# A minibinder for the helix and strand surface of a thioesterase domain

The target is a thioesterase domain-containing protein from Panagrolaimus sp. JU765. The site spans a helix near its N-terminus and the neighbouring strands, and the binder is an 88-residue miniprotein that presents a five-stranded sheet.

Target sequence: MPHGRGNLQYFKALEKYWKKRPNVHGFHSMLVNCELISAEPGRIKYEFPVLTQYTNPFGTLHGGCTFTLLDECLSNAIFDPEKHDKCQTGVTISMTISYLNGVRLGEKIIIEAQKLREGKSFAFIEGNVYRKSDGIPVALAQQTLALI

Starting binder: MEEEEYEETDDYELLAYELDGKLRILIWFPKAKDEKEVEEKGKEALDKVLKKYYKAKAKDFEDRVSKEFDGDRLYIARSSKEVEKKKK

Computed backbone of the complex, before any changes:
Amino acid sequence: MPHGRGNLQYFKALEKYWKKRPNVHGFHSMLVNCELISAEPGRIKYEFPVLTQYTNPFGTLHGGCTFTLLDECLSNAIFDPEKHDKCQTGVTISMTISYLNGVRLGEKIIIEAQKLREGKSFAFIEGNVYRKSDGIPVALAQQTLALI
Amino acid sequence: MEEEEYEETDDYELLAYELDGKLRILIWFPKAKDEKEVEEKGKEALDKVLKKYYKAKAKDFEDRVSKEFDGDRLYIARSSKEVEKKKK
């Protein structure tokens, strides 16, 4: 069943938290173009355009860019507006990624992050990346966060 | 102090809020059947909320439909510039 109450407030809170992070001029500058498009506790989705600066020499999305997007986006799946107003959700201690298909310049990808489990010290998140145009899987990831 | 506007009808839930001085509007249509319906109803709801609460026109907004697997029906509008609220 669809349920909209609370989810719009959660979306707002996560978007404000996301925009407070200083990503404009550093290694993570690609995150400026990463847009939150769906949010509820434990399950969030972002959209990202494959622009020239994000491609490898073959004209497809660079695997390192995909890895960075997953590292940052998945960590937000445990966001709690009562805890994380000004601090990190956690620190990545491991992440595994499988690259399944390429994405060409001019396409968009959807990055989905889903919390699998959250304990007192660690959280486990699953990531999926797919092409927006046809849904073909681009990458799969699993991340372990140390909670802080 | 942040001011937001919230509306709920049988067809949708709407939240309008400020982010970095710019206006964000989220409209969730859980019962919409497809992206076309979300876009049409989203544009109508956007016009209505702007006329009611804000000194802004729809042309000052970038809008989109967030259609995902399982029928997640979210319309998102974001202003390109600062927007003032109308006085009550």

All structures and binding effects here are computed, and none is measured. Swaps are always in the binder, and each variant is made from, and compared with, the best design so far.

## The binder's central strands

What do L15Y and Y17F do together? Binder L15 rests on target L8, Q9 and K12, while binder Y17 lies against target K12 and K16 and hydrogen-bonds to target E15.

Result: The pair is predicted to be very damaging, leaving no reliable binding mode. Tyrosine may crowd the helix, and phenylalanine lacks the hydroxyl for that hydrogen bond.

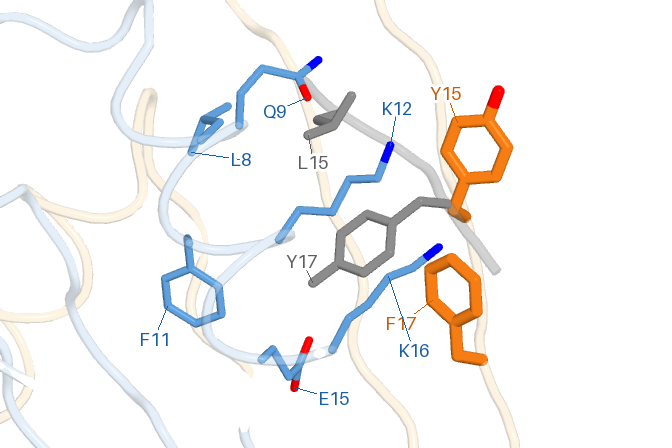
Y17F and L15Y laid onto the earlier pose, with old side chains gray, new ones orange and target residues, including L8, K12 and E15, blue. Throughout, dashed lines are the polar contacts of just the one model drawn; the text goes by what most predictions agree on, which may be fewer bonds.

How do Y6W and L26F fare? Binder Y6 grazes target R5, and binder L26 sits against target L8 and F11.

Result: Computed binding falls sharply, and the placement becomes uncertain. Both swaps add bulk, perhaps too much for the snug hydrophobic contact at position 26.

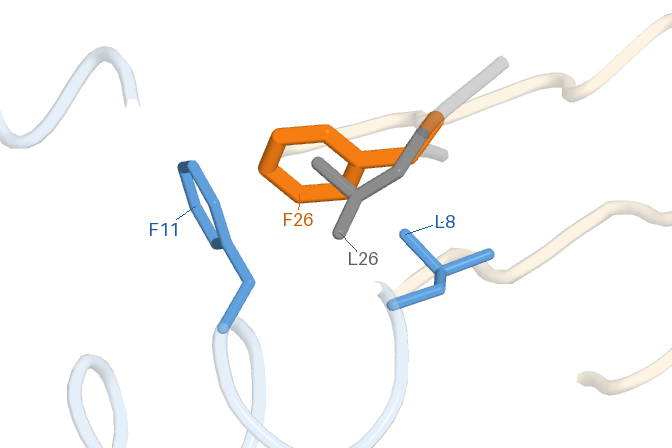
L26F beside target L8 and F11.

What follows from L15K with E68N? Binder L15 covers target L8, Q9 and K12. Binder E68 touches target I37, forms a salt bridge with K45 and hydrogen-bonds to Y130.

Result: Predicted binding drops steeply, with no dependable pose. Lysine brings positive charge near target K12, and asparagine cannot form a salt bridge, so either could be responsible.

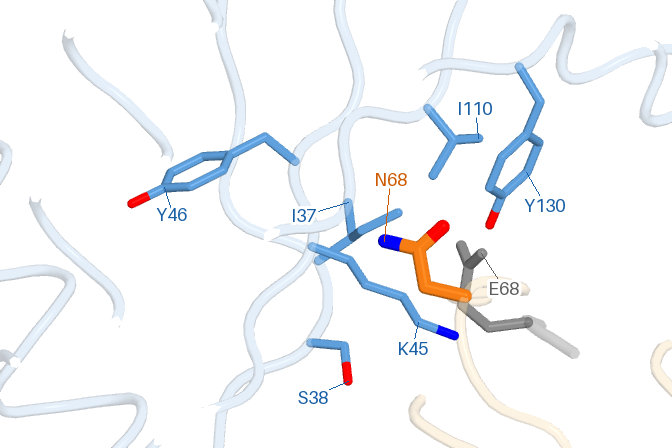
E68N laid onto the earlier pose, near target I37, K45 and Y130.

## The flanks of the sheet

What happens with L74Y and R78F? Binder L74 contacts target F11, and binder R78 forms a salt bridge with target E35.

Result: Computed binding goes down. Binder Y74 meets target L8 instead of F11, and binder F78 touches target E35 without pairing with its charge. Binder Y17 also leaves target K16. The rings seem poor substitutes for the original contacts.

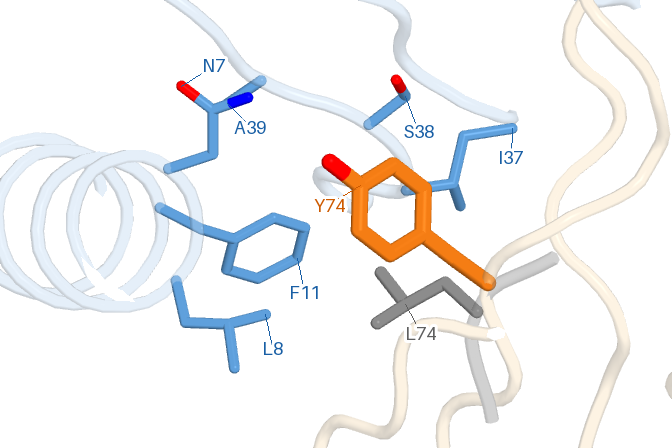
L74Y near target L8, F11 and I37.

What is the effect of L19Y and D72S? Binder L19 lies on target E15, K16 and K19, and binder D72 hydrogen-bonds to target S38.

Result: The variant is predicted to be damaging. Binder Y19 keeps target E15 and K19 but loses K16, and binder S72 has no lasting contact. A new salt bridge from binder D20 to target K19 apparently fails to compensate.

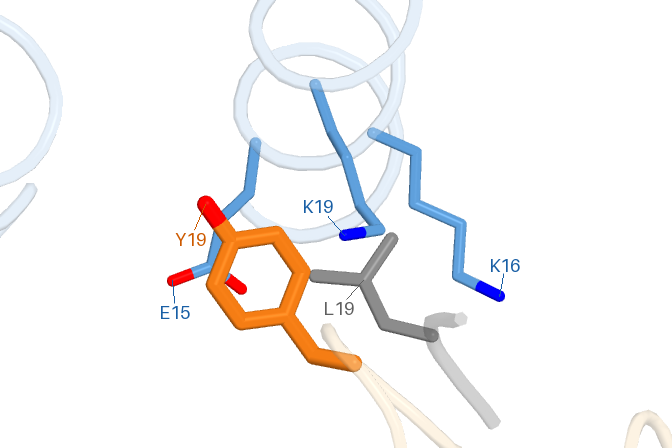
L19Y beside target E15, K16 and K19.

How does the binder respond to L15W and E68Y? Its L15 sits on the helix at target L8, Q9 and K12, and its E68 reaches target I37, K45 and Y130.

Result: A large loss of binding is predicted, and no trustworthy pose emerges. Tryptophan may be too big for the helix face, while tyrosine gives up the charge paired with target K45.

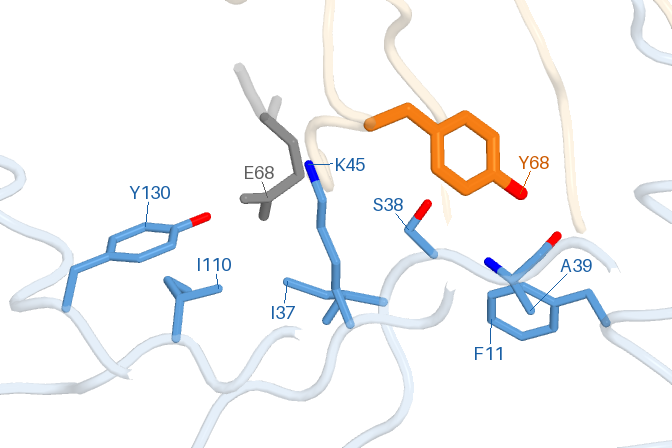
E68Y laid onto the earlier pose, near target I37, K45 and Y130.

What about E2D with R78Q? Binder E2 has no steady partner, whereas binder R78 pairs with target E35.

Result: Predicted binding goes down. Neither new residue holds a contact. Binder F69 gains target H3 and F11, but binder R64 loses target E47 and binder L74 loses target F11. Both swaps at position 78 remove a positive charge beside target E35, a plausible shared cost.

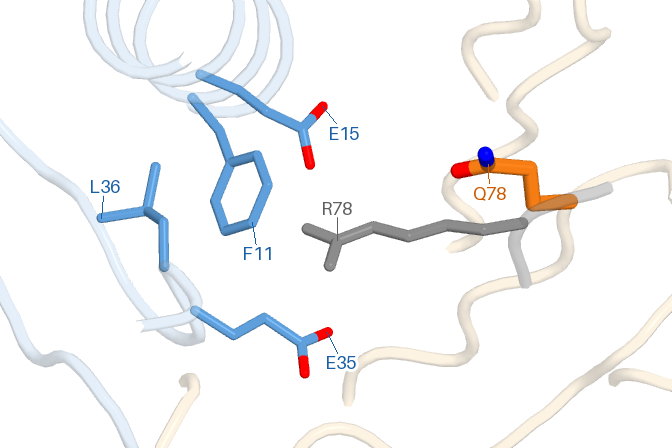
R78Q near target E35 and L36.

## The acidic patch and the helix

What do E13N and R64K bring? Binder E13 lies against target G4, R5 and L8 and hydrogen-bonds to the R5 backbone. Binder R64 forms salt bridges with target E35 and E47, close to the like-charged K132.

Result: The pair is predicted to be advantageous and becomes the best design so far. Binder N13 bonds to the backbone of target H3, binder K64 keeps both salt bridges, and binder F69 gains target R43 and I44. Binder E4 takes over target R5 from binder E8. The gain may reflect this resettling, and neither swap can be credited alone.

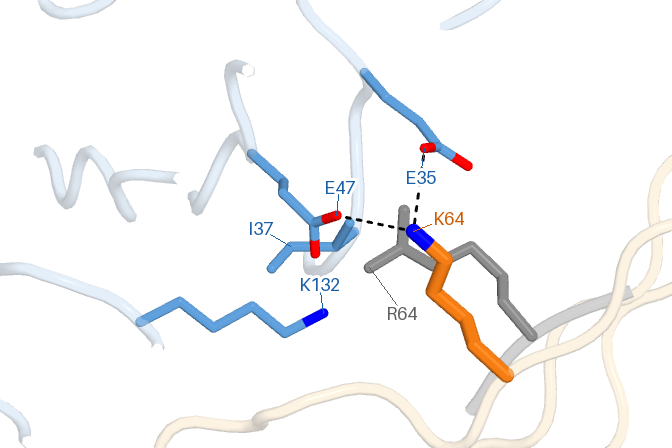
R64K among target E35, E47 and K132.

What comes of L26A with K64R? Binder L26 contacts target L8 and F11, and binder K64 bridges target E35 and E47.

Result: Computed binding goes far down, leaving the pose unresolved. Arginine already works at position 64 in the starting design, so suspicion falls on alanine being too small to cover the hydrophobic patch.

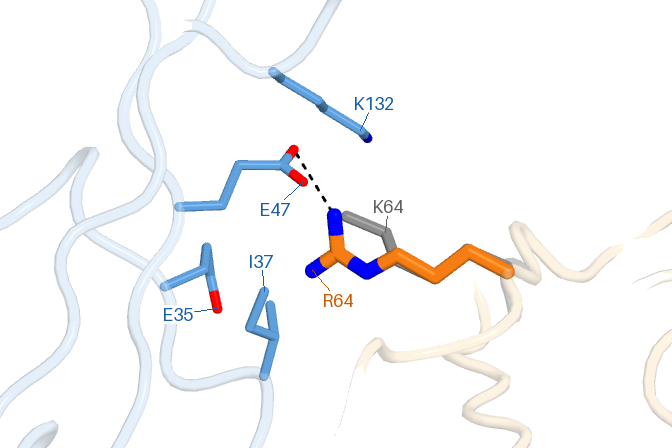
K64R near target E35, E47 and K132.

How do E18P and V38A perform? Binder E18 starts with a backbone hydrogen bond to target K16, while V38, in a binder helix, has no steady target contact.

Result: Computed binding goes up, and both swaps are carried forward. Binder P18 only brushes target K16. Binder Y17 picks up target K16, binder R24 pairs with target E35 and binder W28 reaches target L8, although binder D70 loses target R43. Proline may restrain the backbone, but the contacts give no clear explanation.

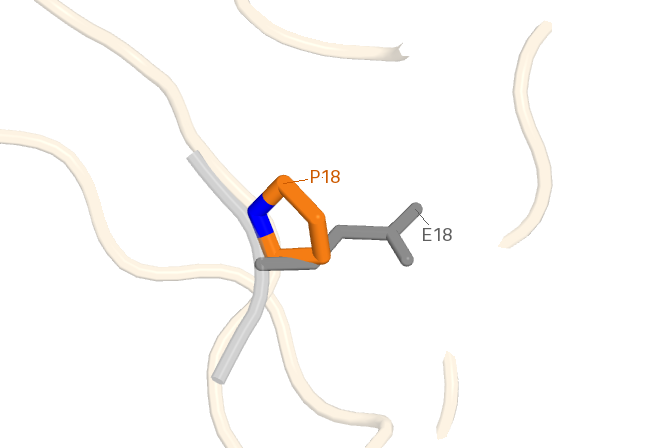
E18P, with no target residue close enough to be drawn.

## The helix face and the binder's loops

What happens when L15K accompanies D72R? Binder L15 still lies on target L8, Q9 and K12, and binder D72 now just skims target H3.

Result: The swaps are predicted to be severely damaging, with no convincing pose. Both add positive charge, which may suit this lysine- and arginine-bearing helix poorly.

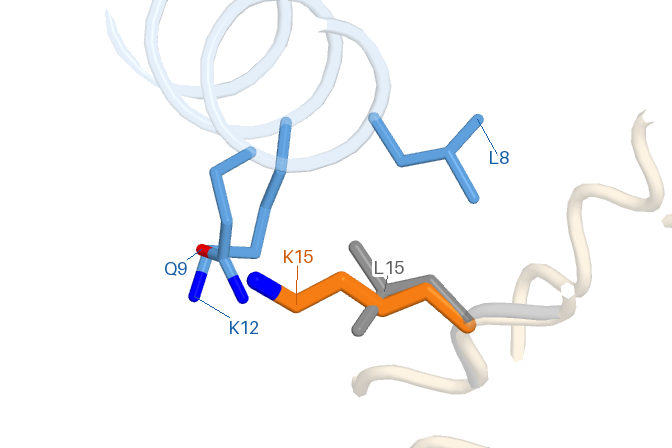
L15K laid onto the earlier pose, beside target L8, Q9 and K12.

How does Y17F fare alongside E68P? Binder Y17 touches target K12 and K16 and bonds to target E15. Binder E68 now hydrogen-bonds to target S38, near the like-charged E40.

Result: Predicted binding weakens greatly, and the binder has no settled position. The tyrosine hydroxyl is again missing, but proline could also distort the binder's fourth strand.

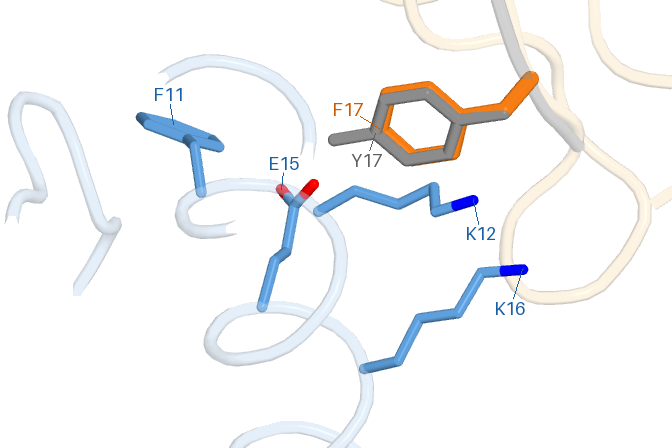
Y17F laid onto the earlier pose, beside target K12, E15 and K16.

What do E4L and D70E do? Binder E4 hydrogen-bonds to target Q9 and forms a salt bridge with K12, and binder D70 hydrogen-bonds to target H3.

Result: Computed binding drops heavily, without a reliable pose. Leucine can make neither of the polar interactions at position 4, making it the likelier cause, though the longer acid at 70 may contribute.

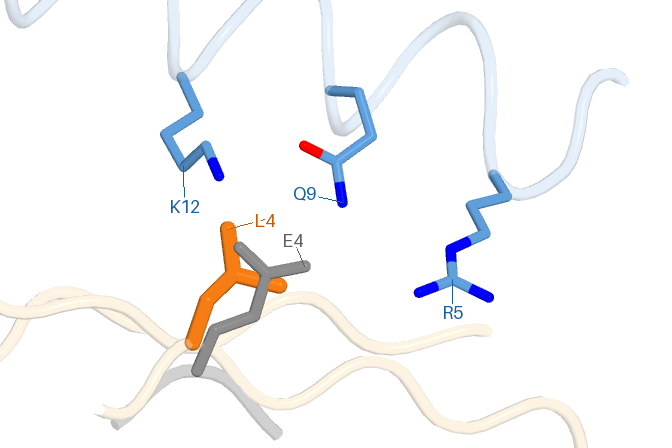
E4L laid onto the earlier pose, near target R5, Q9 and K12.

What changes with P18Q and K64N? Binder P18 grazes target K16, and binder K64 pairs with target E35 and E47, near K108.

Result: A large fall in binding is predicted. Binder Q18 still only grazes target K16, while binder N64 trades both salt bridges for hydrogen bonds to target E47 and K132. Binder R24 also loses target E35. The acidic patch probably needs a positive partner, although losing proline may matter too.

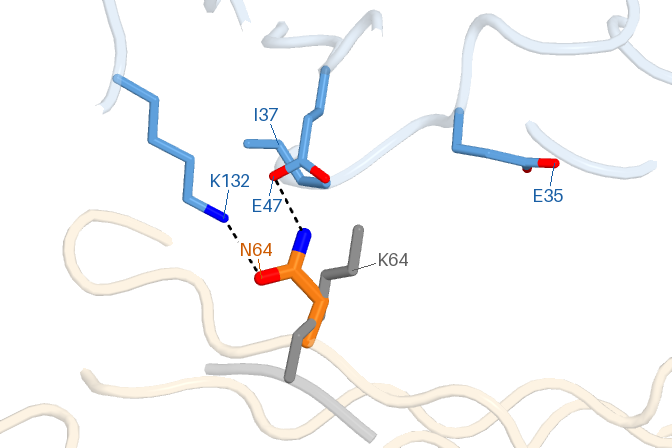
K64N among target E35, E47 and K132.

What is the outcome of L15N with D72A? Binder L15 contacts target L8, Q9 and K12, while binder D72 scarcely reaches target H3.

Result: This variant is predicted to be highly damaging, and its docking is uncertain. Asparagine is near leucine in size but polar, suggesting that hydrophobic character matters at position 15.

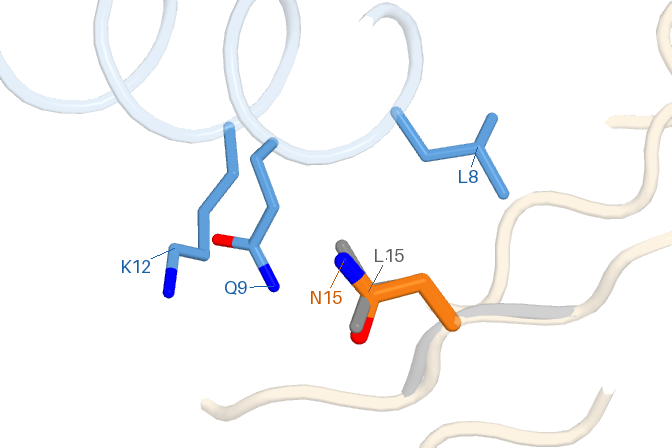
L15N laid onto the earlier pose, beside target L8, Q9 and K12.

And L15R with K67Q? Binder L15 has the same three helix partners, and binder K67 makes a backbone hydrogen bond to target K45.

Result: Computed binding goes down sharply, again without a dependable pose. Glutamine could keep a backbone bond, which points toward position 15. Aromatic, polar and positive replacements all fare badly there, though always alongside another swap.

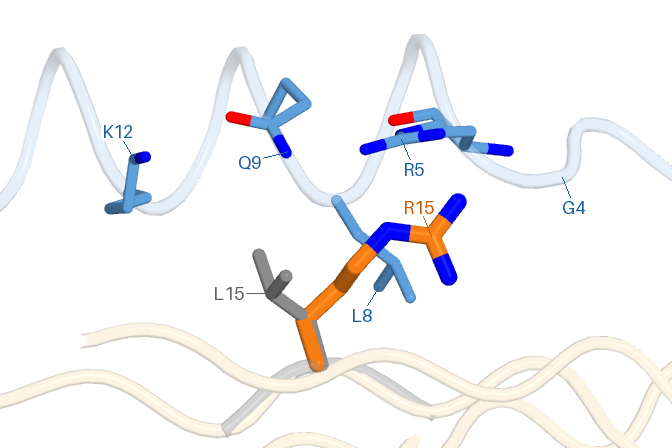
L15R laid onto the earlier pose, near target R5, L8, Q9 and K12.

## The helix tip and the target's strands

What do N13E and E68D achieve? Binder N13 lightly touches target G4, R5 and L8, and binder E68 bonds to target S38, near E40.

Result: Predicted binding goes up, making this the best design so far. The restored binder E13 rests on target L8, while binder D68 loses the hydrogen bond and stays near target E40. Binder D70 regains its salt bridge with target R43, and binder K64 settles against target E35. The shorter acid may help its neighbours fit. Since both directions of the swap at 13 accompany gains, neither residue is clearly preferred.

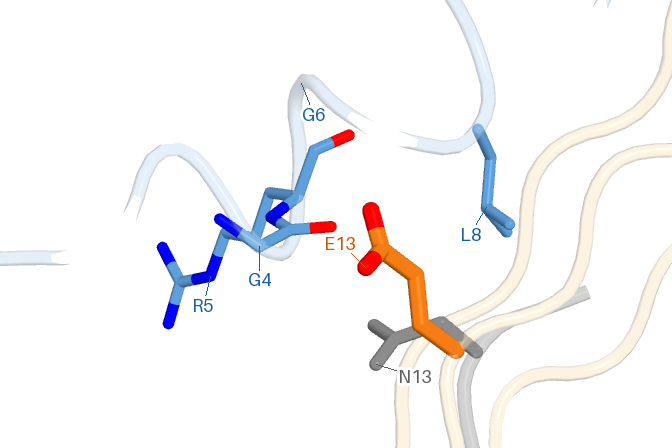
N13E near target G4, R5 and L8.

How do D63T and I76L compare? Binder D63 has no steady target contact, and binder I76 lies on target F11 and I37.

Result: The pair is predicted to be tolerated, with essentially no change, and is not carried forward. Binder T63 makes no contact, and binder L76 keeps both partners, as suits a similar hydrophobic side chain. Binder L74 shifts from target F11 to S38.

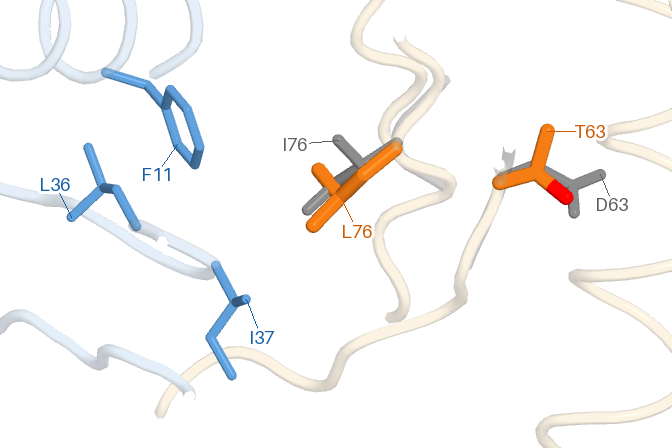
I76L and D63T, with target F11, L36 and I37.

## The whole interface

The best design overall is the N13E and E68D variant, which differs from the start by E18P, V38A, R64K and E68D. Its predicted binding is far better, and its interface is modelled with confidence.

Final binder: MEEEEYEETDDYELLAYPLDGKLRILIWFPKAKDEKEAEEKGKEALDKVLKKYYKAKAKDFEDKVSKDFDGDRLYIARSSKEVEKKKK

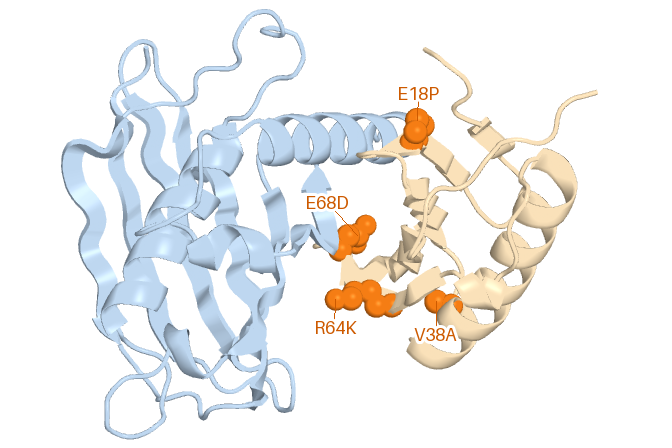
The final complex, with the target pale blue, the binder pale orange and side chains that differ from the start as orange spheres.

Because the swaps come in pairs, preferences at single positions are inferences. The predictions favor medium-sized aliphatic side chains over target L8, F11 and I37: leucine at binder positions 15, 26 and 74, and isoleucine or leucine at 76. Along the helix, they favor binder E4 for target Q9 and K12, binder Y17 with its hydroxyl for target E15, and binder L19 against target K16 and K19.

On the target's strands, the predictions favor lysine or arginine at binder 64, between target E35 and E47. Binder S66 and K67 add hydrogen bonds involving backbone atoms, binder F69 covers target R43 to K45, and binder D70 pairs with target R43. Binder P18, A38 and D68 are worth keeping, though their individual contributions are unclear.

The predictions disfavor rings or polar groups at binder 15, larger or much smaller side chains at 26, and removing the charge at 4, 64 or 78, even though R78 has no steady contact in the final model.